Scientist: How can an antibody grip a site that mixes greasy and aromatic side chains with polar groups and exposed backbone? That is the problem posed by this Immunity protein 35 domain-containing protein from Chitinophagaceae.

The target: MLNFEQAKVIALSKLKEIENEAKIRLAFFENDTLSFDYGWVFFYQSEEFVKTGDTQNMIGGNAPILIDKYDGNIYLTGTRKDIKEYVKIYSEFKKTWLS

The starting Fv: VH: QVQLQESGPGLVAPSQSLSITCTVSGFSLTSYPVNWVRQPPGKGLEWLGMIHVQGVTSYNSALKSRLSISKDNSKSQVFLKMNSLHTDDTARYYCARQNGARLDYWGQGTTVTVSS VL: DIVLTQSPASLSASVGETVTITCRASGNAGKEFAWYQQKQGKSPQLLVYYVSKLADGVPSRFSGSGSGTQYSLKINSLQPDDFGSYYCQHVGETHTFGGGTKLEIK

Structure prediction before any mutation:
Amino acid sequence: MLNFEQAKVIALSKLKEIENEAKIRLAFFENDTLSFDYGWVFFYQSEEFVKTGDTQNMIGGNAPILIDKYDGNIYLTGTRKDIKEYVKIYSEFKKTWLS
Amino acid sequence: QVQLQESGPGLVAPSQSLSITCTVSGFSLTSYPVNWVRQPPGKGLEWLGMIHVQGVTSYNSALKSRLSISKDNSKSQVFLKMNSLHTDDTARYYCARQNGARLDYWGQGTTVTVSS
Amino acid sequence: DIVLTQSPASLSASVGETVTITCRASGNAGKEFAWYQQKQGKSPQLLVYYVSKLADGVPSRFSGSGSGTQYSLKINSLQPDDFGSYYCQHVGETHTFGGGTKLEIK
Repeated sequence: MLNFEQAKVIALSKLKEIENEAKIRLAFFENDTLSFDYGWVFFYQSEEFVKTGDTQNMIGGNAPILIDKYDGNIYLTGTRKDIKEYVKIYSEFKKTWLS
Repeated sequence: QVQLQESGPGLVAPSQSLSITCTVSGFSLTSYPVNWVRQPPGKGLEWLGMIHVQGVTSYNSALKSRLSISKDNSKSQVFLKMNSLHTDDTARYYCARQNGARLDYWGQGTTVTVSS
Repeated sequence: DIVLTQSPASLSASVGETVTITCRASGNAGKEFAWYQQKQGKSPQLLVYYVSKLADGVPSRFSGSGSGTQYSLKINSLQPDDFGSYYCQHVGETHTFGGGTKLEIK
């Protein structure tokens, strides 16, 4: 299994890909990372919003990044639903896959 | 059918390096981690390390300084390298697919003898 | 790193008997716990994963149990085909195998 620091490395690499595509500097909310049975969920926003809280810098489409702790797979969740719902859907999928 | 097959040198001199290739089929290295496990003659299983789908590696802490694991996803190959061989490194070397918290498919193993 | 202490190291039993192999973890091993069978001259094969789930094709006379630091593999109604070695495994940041149990049929 991955540890948290290894998962964060994978998540940061993915964030850099998103940053390059969007042409906006991005950062994680370091204190908000969700831990669950199958991995971690990393929340991000524009770097300026993370630093300042200025709502002018908020971006949309910032789907939280889920890293699976067993294999290291990356799953982009979504912004339409509560994160708990995306985690539930993923957990049900992963449980079926592992059975 | 999921298969893993190890290919190694057979006989290696002490102080030299060991290189083993695991060739996989029936699954993608982008979907499953691969582990390396060895078994000295008449002894138990010893985990050596693994490579996750994104290329992050983890190693047995006692052997970490001598081990390197890498892969080529396009060739379906995982590579084990061990430096500074001792006669105690004589073993059968396995690669195994990780699925969740289990090693569900194993190769047949390849025997490596470290001898002068 | 979690250390697994597996016992007994060897065991002889008759066909039809029930045997139990135990594995003690140096810390909480959780649910990421598996058992493997290795017949002489063969590769290890998965028997049990997530403590108690049987791998495909494994007869129901095998069962796994445990939590925290204490885990067991039970083989009911021992058959000649069960001869071989058994290994417990914890899957954490690193993987750890127990020392193994050699099961010999009388």

Colleague: It must cover the nonpolar surfaces while giving buried polar groups partners. All structures and outcomes here are computed, not measured. H: and L: mark the binder's heavy and light chains, each numbered sequentially; unprefixed residues are the target's.

Scientist: Take H:Gly100 to Val with L:Tyr49 to Val. The glycine grazes Tyr70 and Leu98, the tyrosine Leu98 and Ser99.

Colleague: This candidate ranks worse than the start. H:Val100 rests on Tyr70, but L:Val49 has no steady contact, and H:Thr57 loses its backbone hydrogen bond to Gln6. Those losses may outweigh the gain.

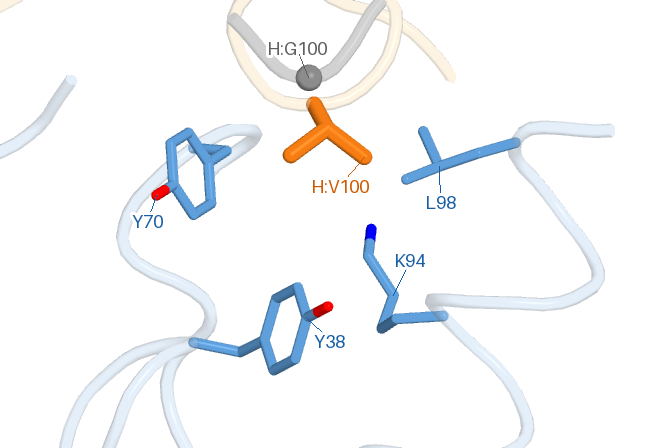
H:Gly100 to Val near Tyr70 and Leu98, with the old side chain gray, the new orange and target residues blue. In every panel, a dashed line is a polar contact in that particular model; the description keeps to bonds found in a majority of the models.

Scientist: What about H:His52 to Phe, where histidine lies against Met1 and Leu2, plus H:Gly100 to Phe?

Colleague: That is predicted to bind better and becomes the best design so far. H:Phe52 adds Tyr70 and Asp71, while H:Phe100 spans Tyr38, Tyr70, Lys94, Trp97 and Leu98. Both rings plausibly bury nonpolar surface, though their contributions can't be separated.

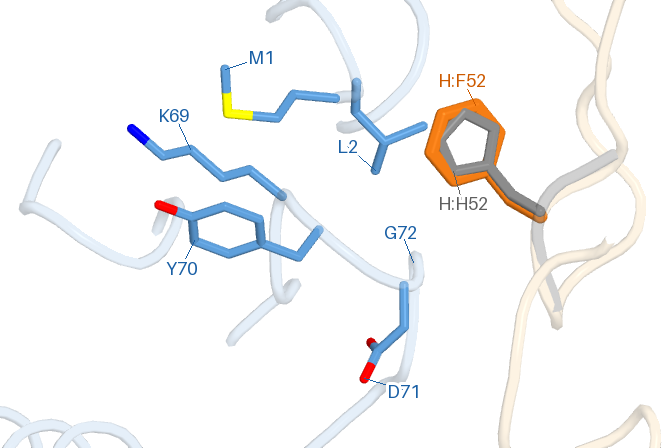
H:His52 to Phe beside Met1, Leu2, Tyr70 and Asp71.

Scientist: And in those same spots, H:Phe52 to Trp and H:Phe100 to Tyr?

Colleague: Expect a far weaker binder. H:Trp52 keeps the same neighbors. H:Tyr100 hydrogen-bonds to Lys94 but leaves Tyr38, and H:Gln98 loses its bond to the Tyr70 backbone. Perhaps the larger, more polar rings fit poorly.

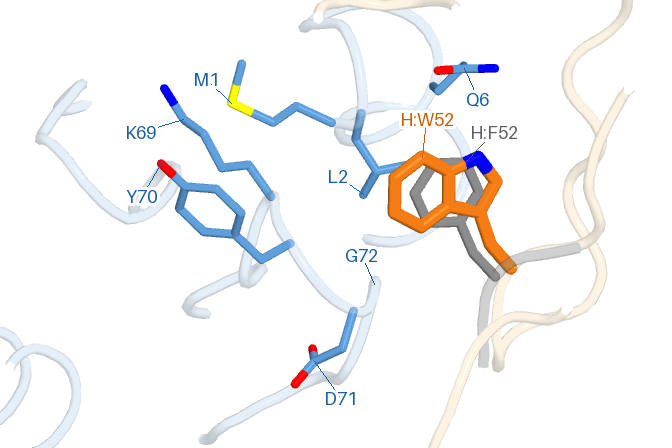
H:Phe52 to Trp among Met1, Leu2, Tyr70 and Asp71.

Scientist: H:Pro33 touches Asp71, and L:Tyr50 touches Leu98. How do H:Pro33 to Leu and L:Tyr50 to Trp fare?

Colleague: They rank worse. Each keeps its partner, but H:Phe100 leaves Trp97, and the hydrogen bonds from H:Gln98 to Tyr70 and L:Glu93 to Asn3 disappear. Added bulk may displace neighboring loops.

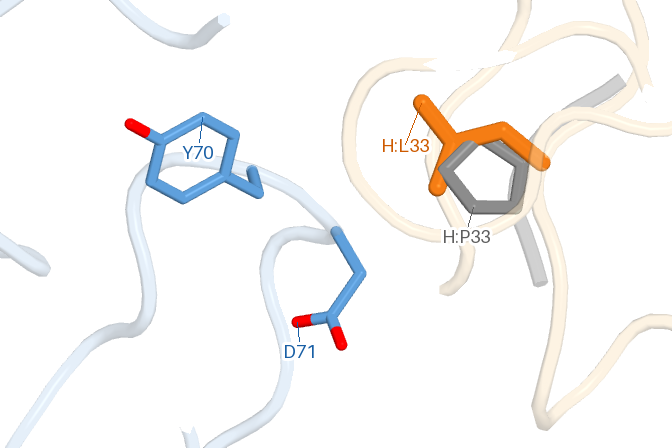
H:Pro33 to Leu near Tyr70 and Asp71.

Scientist: Consider H:Gln54 to Ile and L:Lys53 to Ser. The glutamine covers Ile10 and Ile74; the lysine brushes Leu98 and Ser99.

Colleague: The pair is predicted to be very damaging. No reliable binding arrangement emerges, so contacts can't explain why.

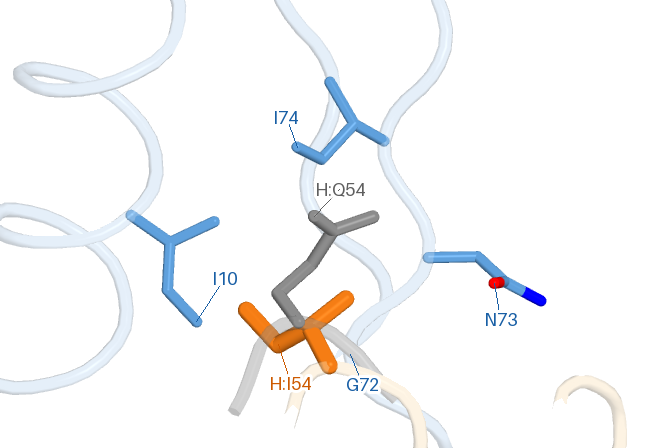
H:Gln54 to Ile near Ile10 and Ile74.

Scientist: Suppose H:Gln54 to Asn comes with H:Ser58 to Met and L:Glu93 to Asp. The serine hydrogen-bonds to Gln6, the glutamate to Asn3.

Colleague: That ranks far worse. H:Asn54 trades the isoleucines for a bond to the Gly72 backbone, H:Met58 touches Gln6 without bonding, and L:Asp93 hardly reaches Asn3. H:Thr57 also releases Gln6. Shorter reach and lost hydrogen bonds are likely costs.

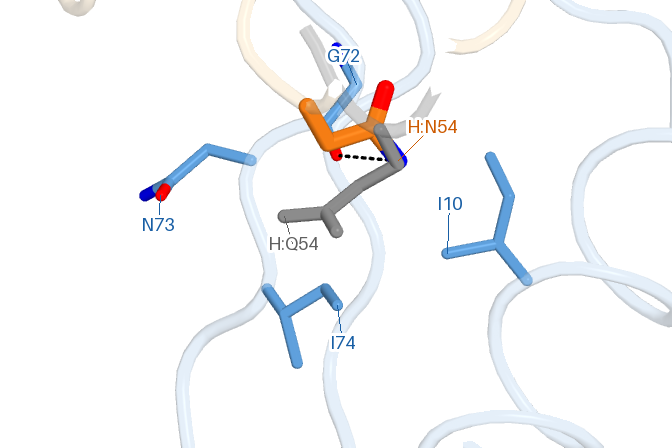
H:Gln54 to Asn beside Ile10, Gly72 and Ile74.

Scientist: How about H:Phe52 to Leu with L:Gly92 to Ser? The ring contacts Met1, Leu2, Tyr70 and Asp71, and the glycine bonds backbone to backbone with Met1.

Colleague: Binding is predicted to be much worse. L:Ser92 preserves that bond, but H:Leu52 retains only Leu2 and Asp71, and H:Val56 and H:Thr57 let go of Gln6. Leucine may not fill the space a flat ring does.

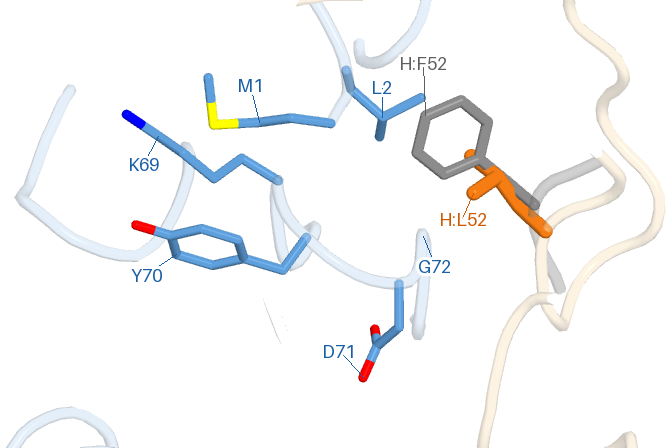
H:Phe52 to Leu near Met1, Leu2, Tyr70 and Asp71.

Scientist: What of H:Gln54 to Lys, over Ile10 and Ile74, with L:Val91 to Leu, where valine skims Met1?

Colleague: These are predicted to be advantageous and carry forward. Both keep the same contacts, while H:Phe100 loses Lys94, so the gain isn't evident from contacts. Lysine's long carbon stem could cover the isoleucines while leaving its charge in water.

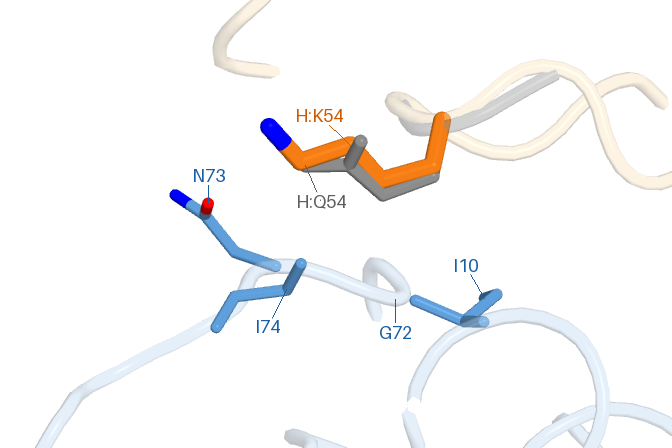
H:Gln54 to Lys beside Ile10 and Ile74.

Scientist: H:Ser31 grazes Asp71, and H:Pro33 rests on it. What happens with H:Ser31 to Tyr and H:Pro33 to Ala?

Colleague: The candidate is expected to be a weaker binder. H:Tyr31 only brushes Asp71 and Asn73, and H:Ala33 scarcely meets Asp71. Proline's snug fit seems to go unreplaced.

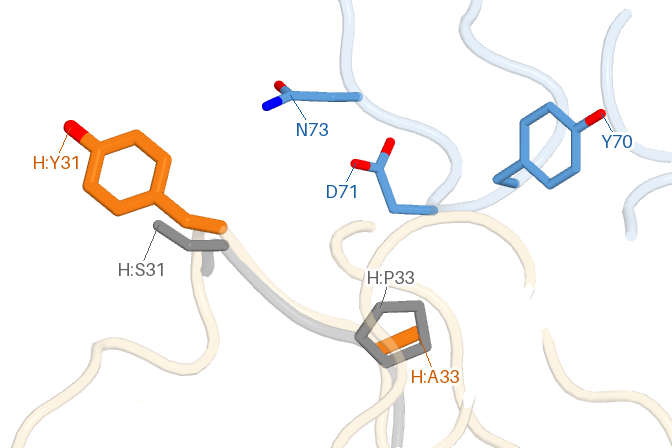
H:Pro33 to Ala and H:Ser31 to Tyr near Asp71 and Asn73.

Scientist: And H:Val56 to Thr with H:Thr57 to Ile? The valine sits on Gln6 and Ile10, and the threonine's backbone bonds to Gln6.

Colleague: They rank far worse. H:Thr56 touches Leu2 and Gln6, the H:57 hydrogen bond vanishes, and both H:56 and H:Lys54 leave Ile10. The loop apparently slips along this helix.

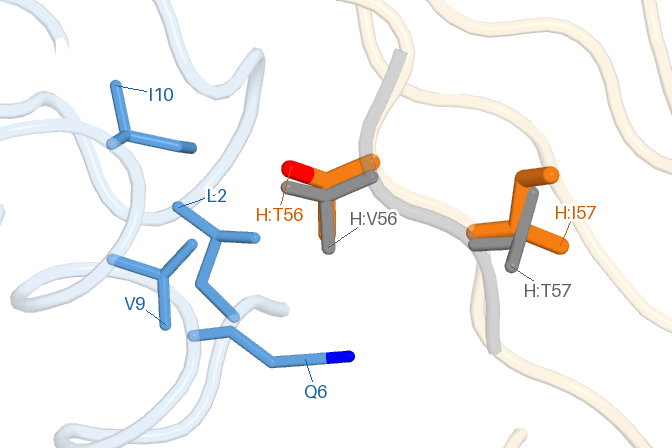
H:Val56 to Thr and H:Thr57 to Ile near Leu2, Gln6 and Ile10.

Scientist: Take H:Phe52 to Arg and L:Gly92 to Asp, both at positions contacting Met1.

Colleague: Predicted binding is far worse, with no trustworthy placement on the target. Burying charges beside Met1 and Leu2 could be costly, but that is conjecture.

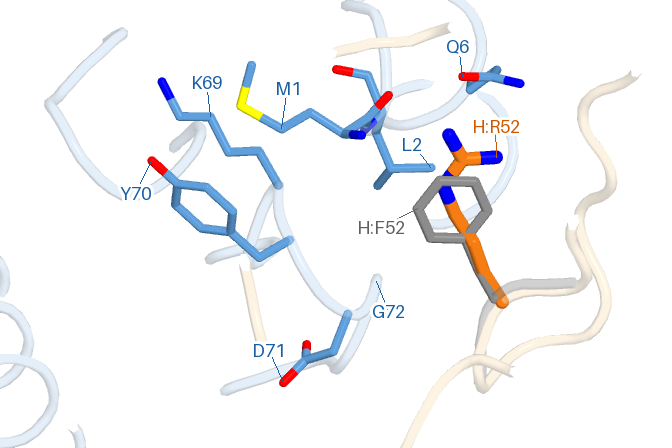
H:Phe52 to Arg, laid onto the earlier design's pose, near Met1, Leu2, Tyr70 and Asp71.

Scientist: H:Ala101 contacts Tyr70, and L:Tyr49 now hydrogen-bonds to the Leu98 backbone. What about H:Ala101 to Phe with L:Tyr49 to Val?

Colleague: That ranks worse. H:Phe101 adds Leu98, and L:Leu91 settles on Met1 and Tyr70, but L:Val49 again loses touch. Extra packing may not repay the missing tyrosine.

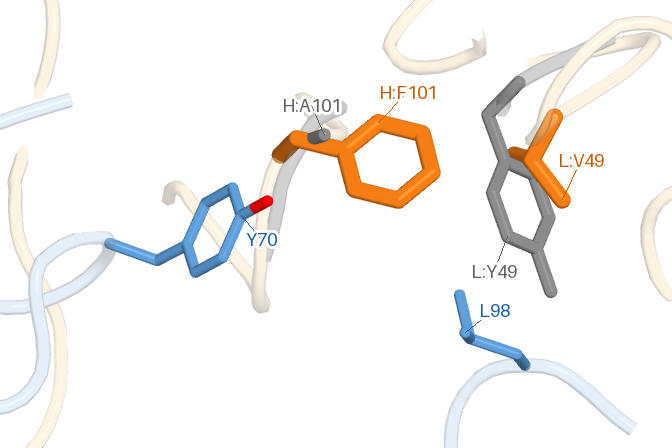
H:Ala101 to Phe and L:Tyr49 to Val near Tyr70 and Leu98.

Scientist: Consider H:Asn99 to Arg, H:Ala101 to Pro and L:Leu91 to Ile. The asparagine grazes Trp97, the alanine meets Tyr70, and the leucine skims Met1.

Colleague: Together they are expected to give a stronger binder, now the best design so far. H:Arg99 and H:Tyr32 lie against Trp97, H:Pro101 moves to Leu98, and L:Ile91 still only skims Met1. Arginine suits an aromatic face and proline may stiffen the loop, though no swap is isolated.

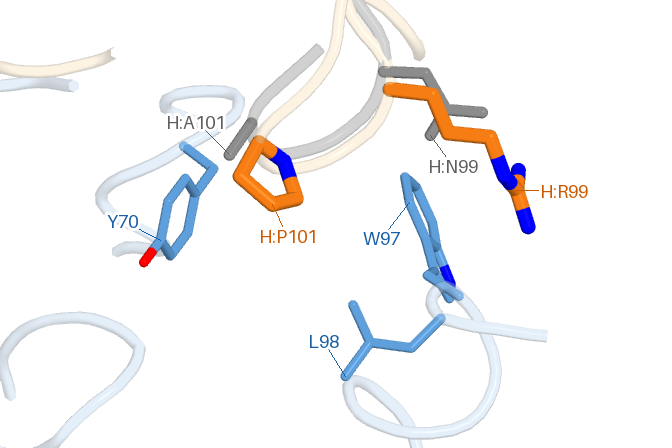
H:Asn99 to Arg and H:Ala101 to Pro near Tyr70, Trp97 and Leu98.

Scientist: What about H:Lys54 to Glu, on the isoleucines, with H:Arg99 to Asn, on Trp97?

Colleague: The prediction is much worse binding. H:Glu54 keeps both isoleucines, but neither H:Asn99 nor H:Tyr32 holds Trp97. Uncovering that ring probably hurts, and negative charge near Asp71 might too.

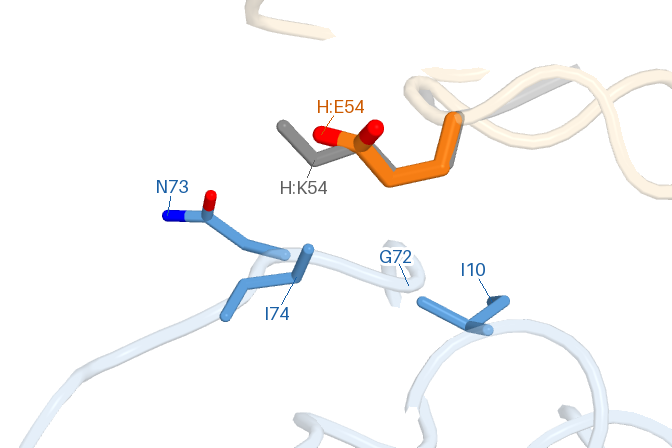
H:Lys54 to Glu beside Ile10 and Ile74.

Scientist: L:Tyr50 rests on Leu98, and L:Glu93 on Asn3. How do L:Tyr50 to Phe and L:Glu93 to Lys do?

Colleague: They are predicted to be severely damaging. L:Phe50 has no steady contact, and L:Lys93 leaves Asn3, merely brushing Met1. The light chain seems to lose its hold at both edges.

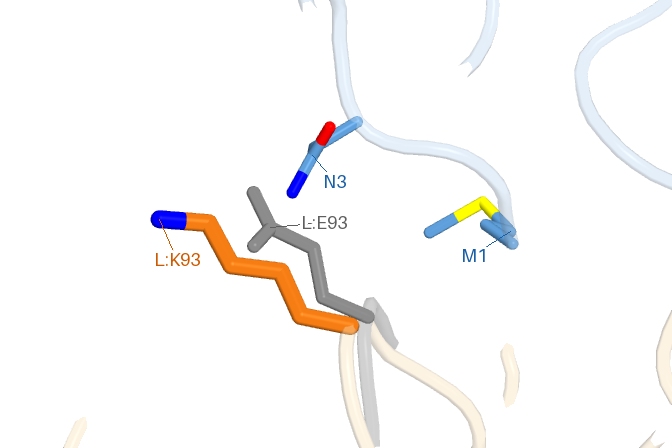
L:Glu93 to Lys near Met1 and Asn3.

Scientist: And H:Val53 to Thr, H:Ser58 to Thr and H:Arg99 to Glu? The valine covers Asp71, Gly72 and Asn73 and bonds backbone to backbone with Asp71. The serine bonds to Gln6, and the arginine lies on Trp97.

Colleague: This ranks worse. H:Thr53 adds hydrogen bonds to Asp71 and Asn73, H:Glu99 adds one to Trp97, and H:Thr58 keeps Gln6. However, H:Thr53 leaves Gly72 and H:Tyr32 leaves Trp97. The new bonds may merely replace bonds to water.

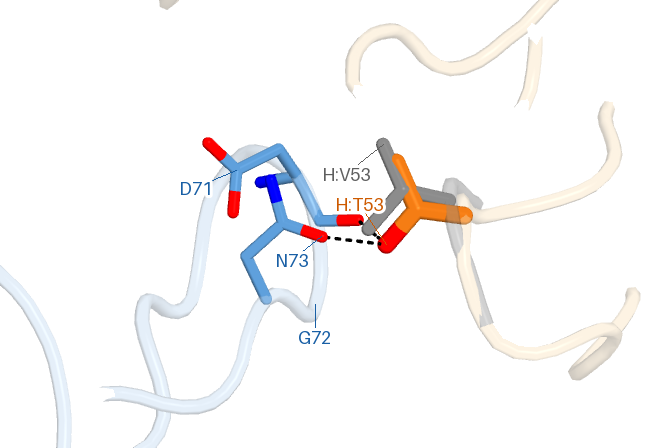
H:Val53 to Thr beside Asp71, Gly72 and Asn73.

Scientist: Which design comes out best overall?

Colleague: The one with H:Phe52, H:Lys54, H:Arg99, H:Phe100, H:Pro101 and L:Ile91. It ranks far better than the start, and its interface is confidently predicted.

Its sequence: VH: QVQLQESGPGLVAPSQSLSITCTVSGFSLTSYPVNWVRQPPGKGLEWLGMIFVKGVTSYNSALKSRLSISKDNSKSQVFLKMNSLHTDDTARYYCARQRFPRLDYWGQGTTVTVSS VL: DIVLTQSPASLSASVGETVTITCRASGNAGKEFAWYQQKQGKSPQLLVYYVSKLADGVPSRFSGSGSGTQYSLKINSLQPDDFGSYYCQHIGETHTFGGGTKLEIK

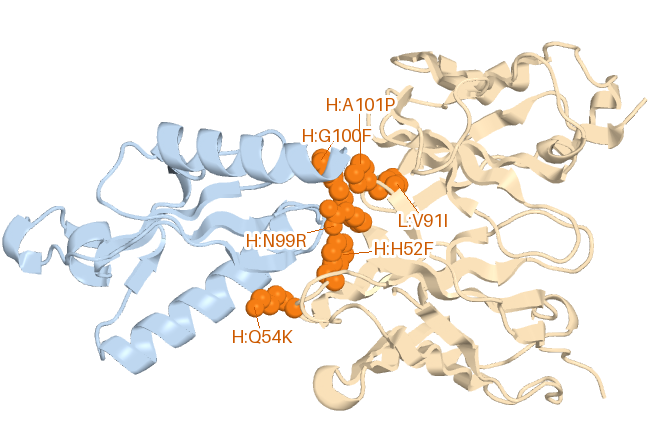
The final complex, target pale blue and binder pale orange, with side chains that differ from the start as orange spheres.

Scientist: So what does this target want?

Colleague: The predictions favor phenylalanine at H:52, between Met1, Leu2 and Tyr70, and at H:100, among Tyr38, Tyr70, Trp97 and Leu98. They favor lysine at H:54 and valine at H:56 over Ile10, arginine at H:99 on Trp97, and prolines at H:33 and H:101. Tyrosines L:49 and L:50 hold Leu98, L:Glu93 meets Asn3, and hydrogen bonds tie H:Val53 to Asp71, H:Thr57 and H:Ser58 to Gln6, and L:Gly92 to Met1.

They disfavor resizing or charging H:52, putting short or acidic residues at H:54, removing those tyrosines, and trading packing for extra hydrogen bonds. Since the swaps come in groups, each single-position preference remains an inference.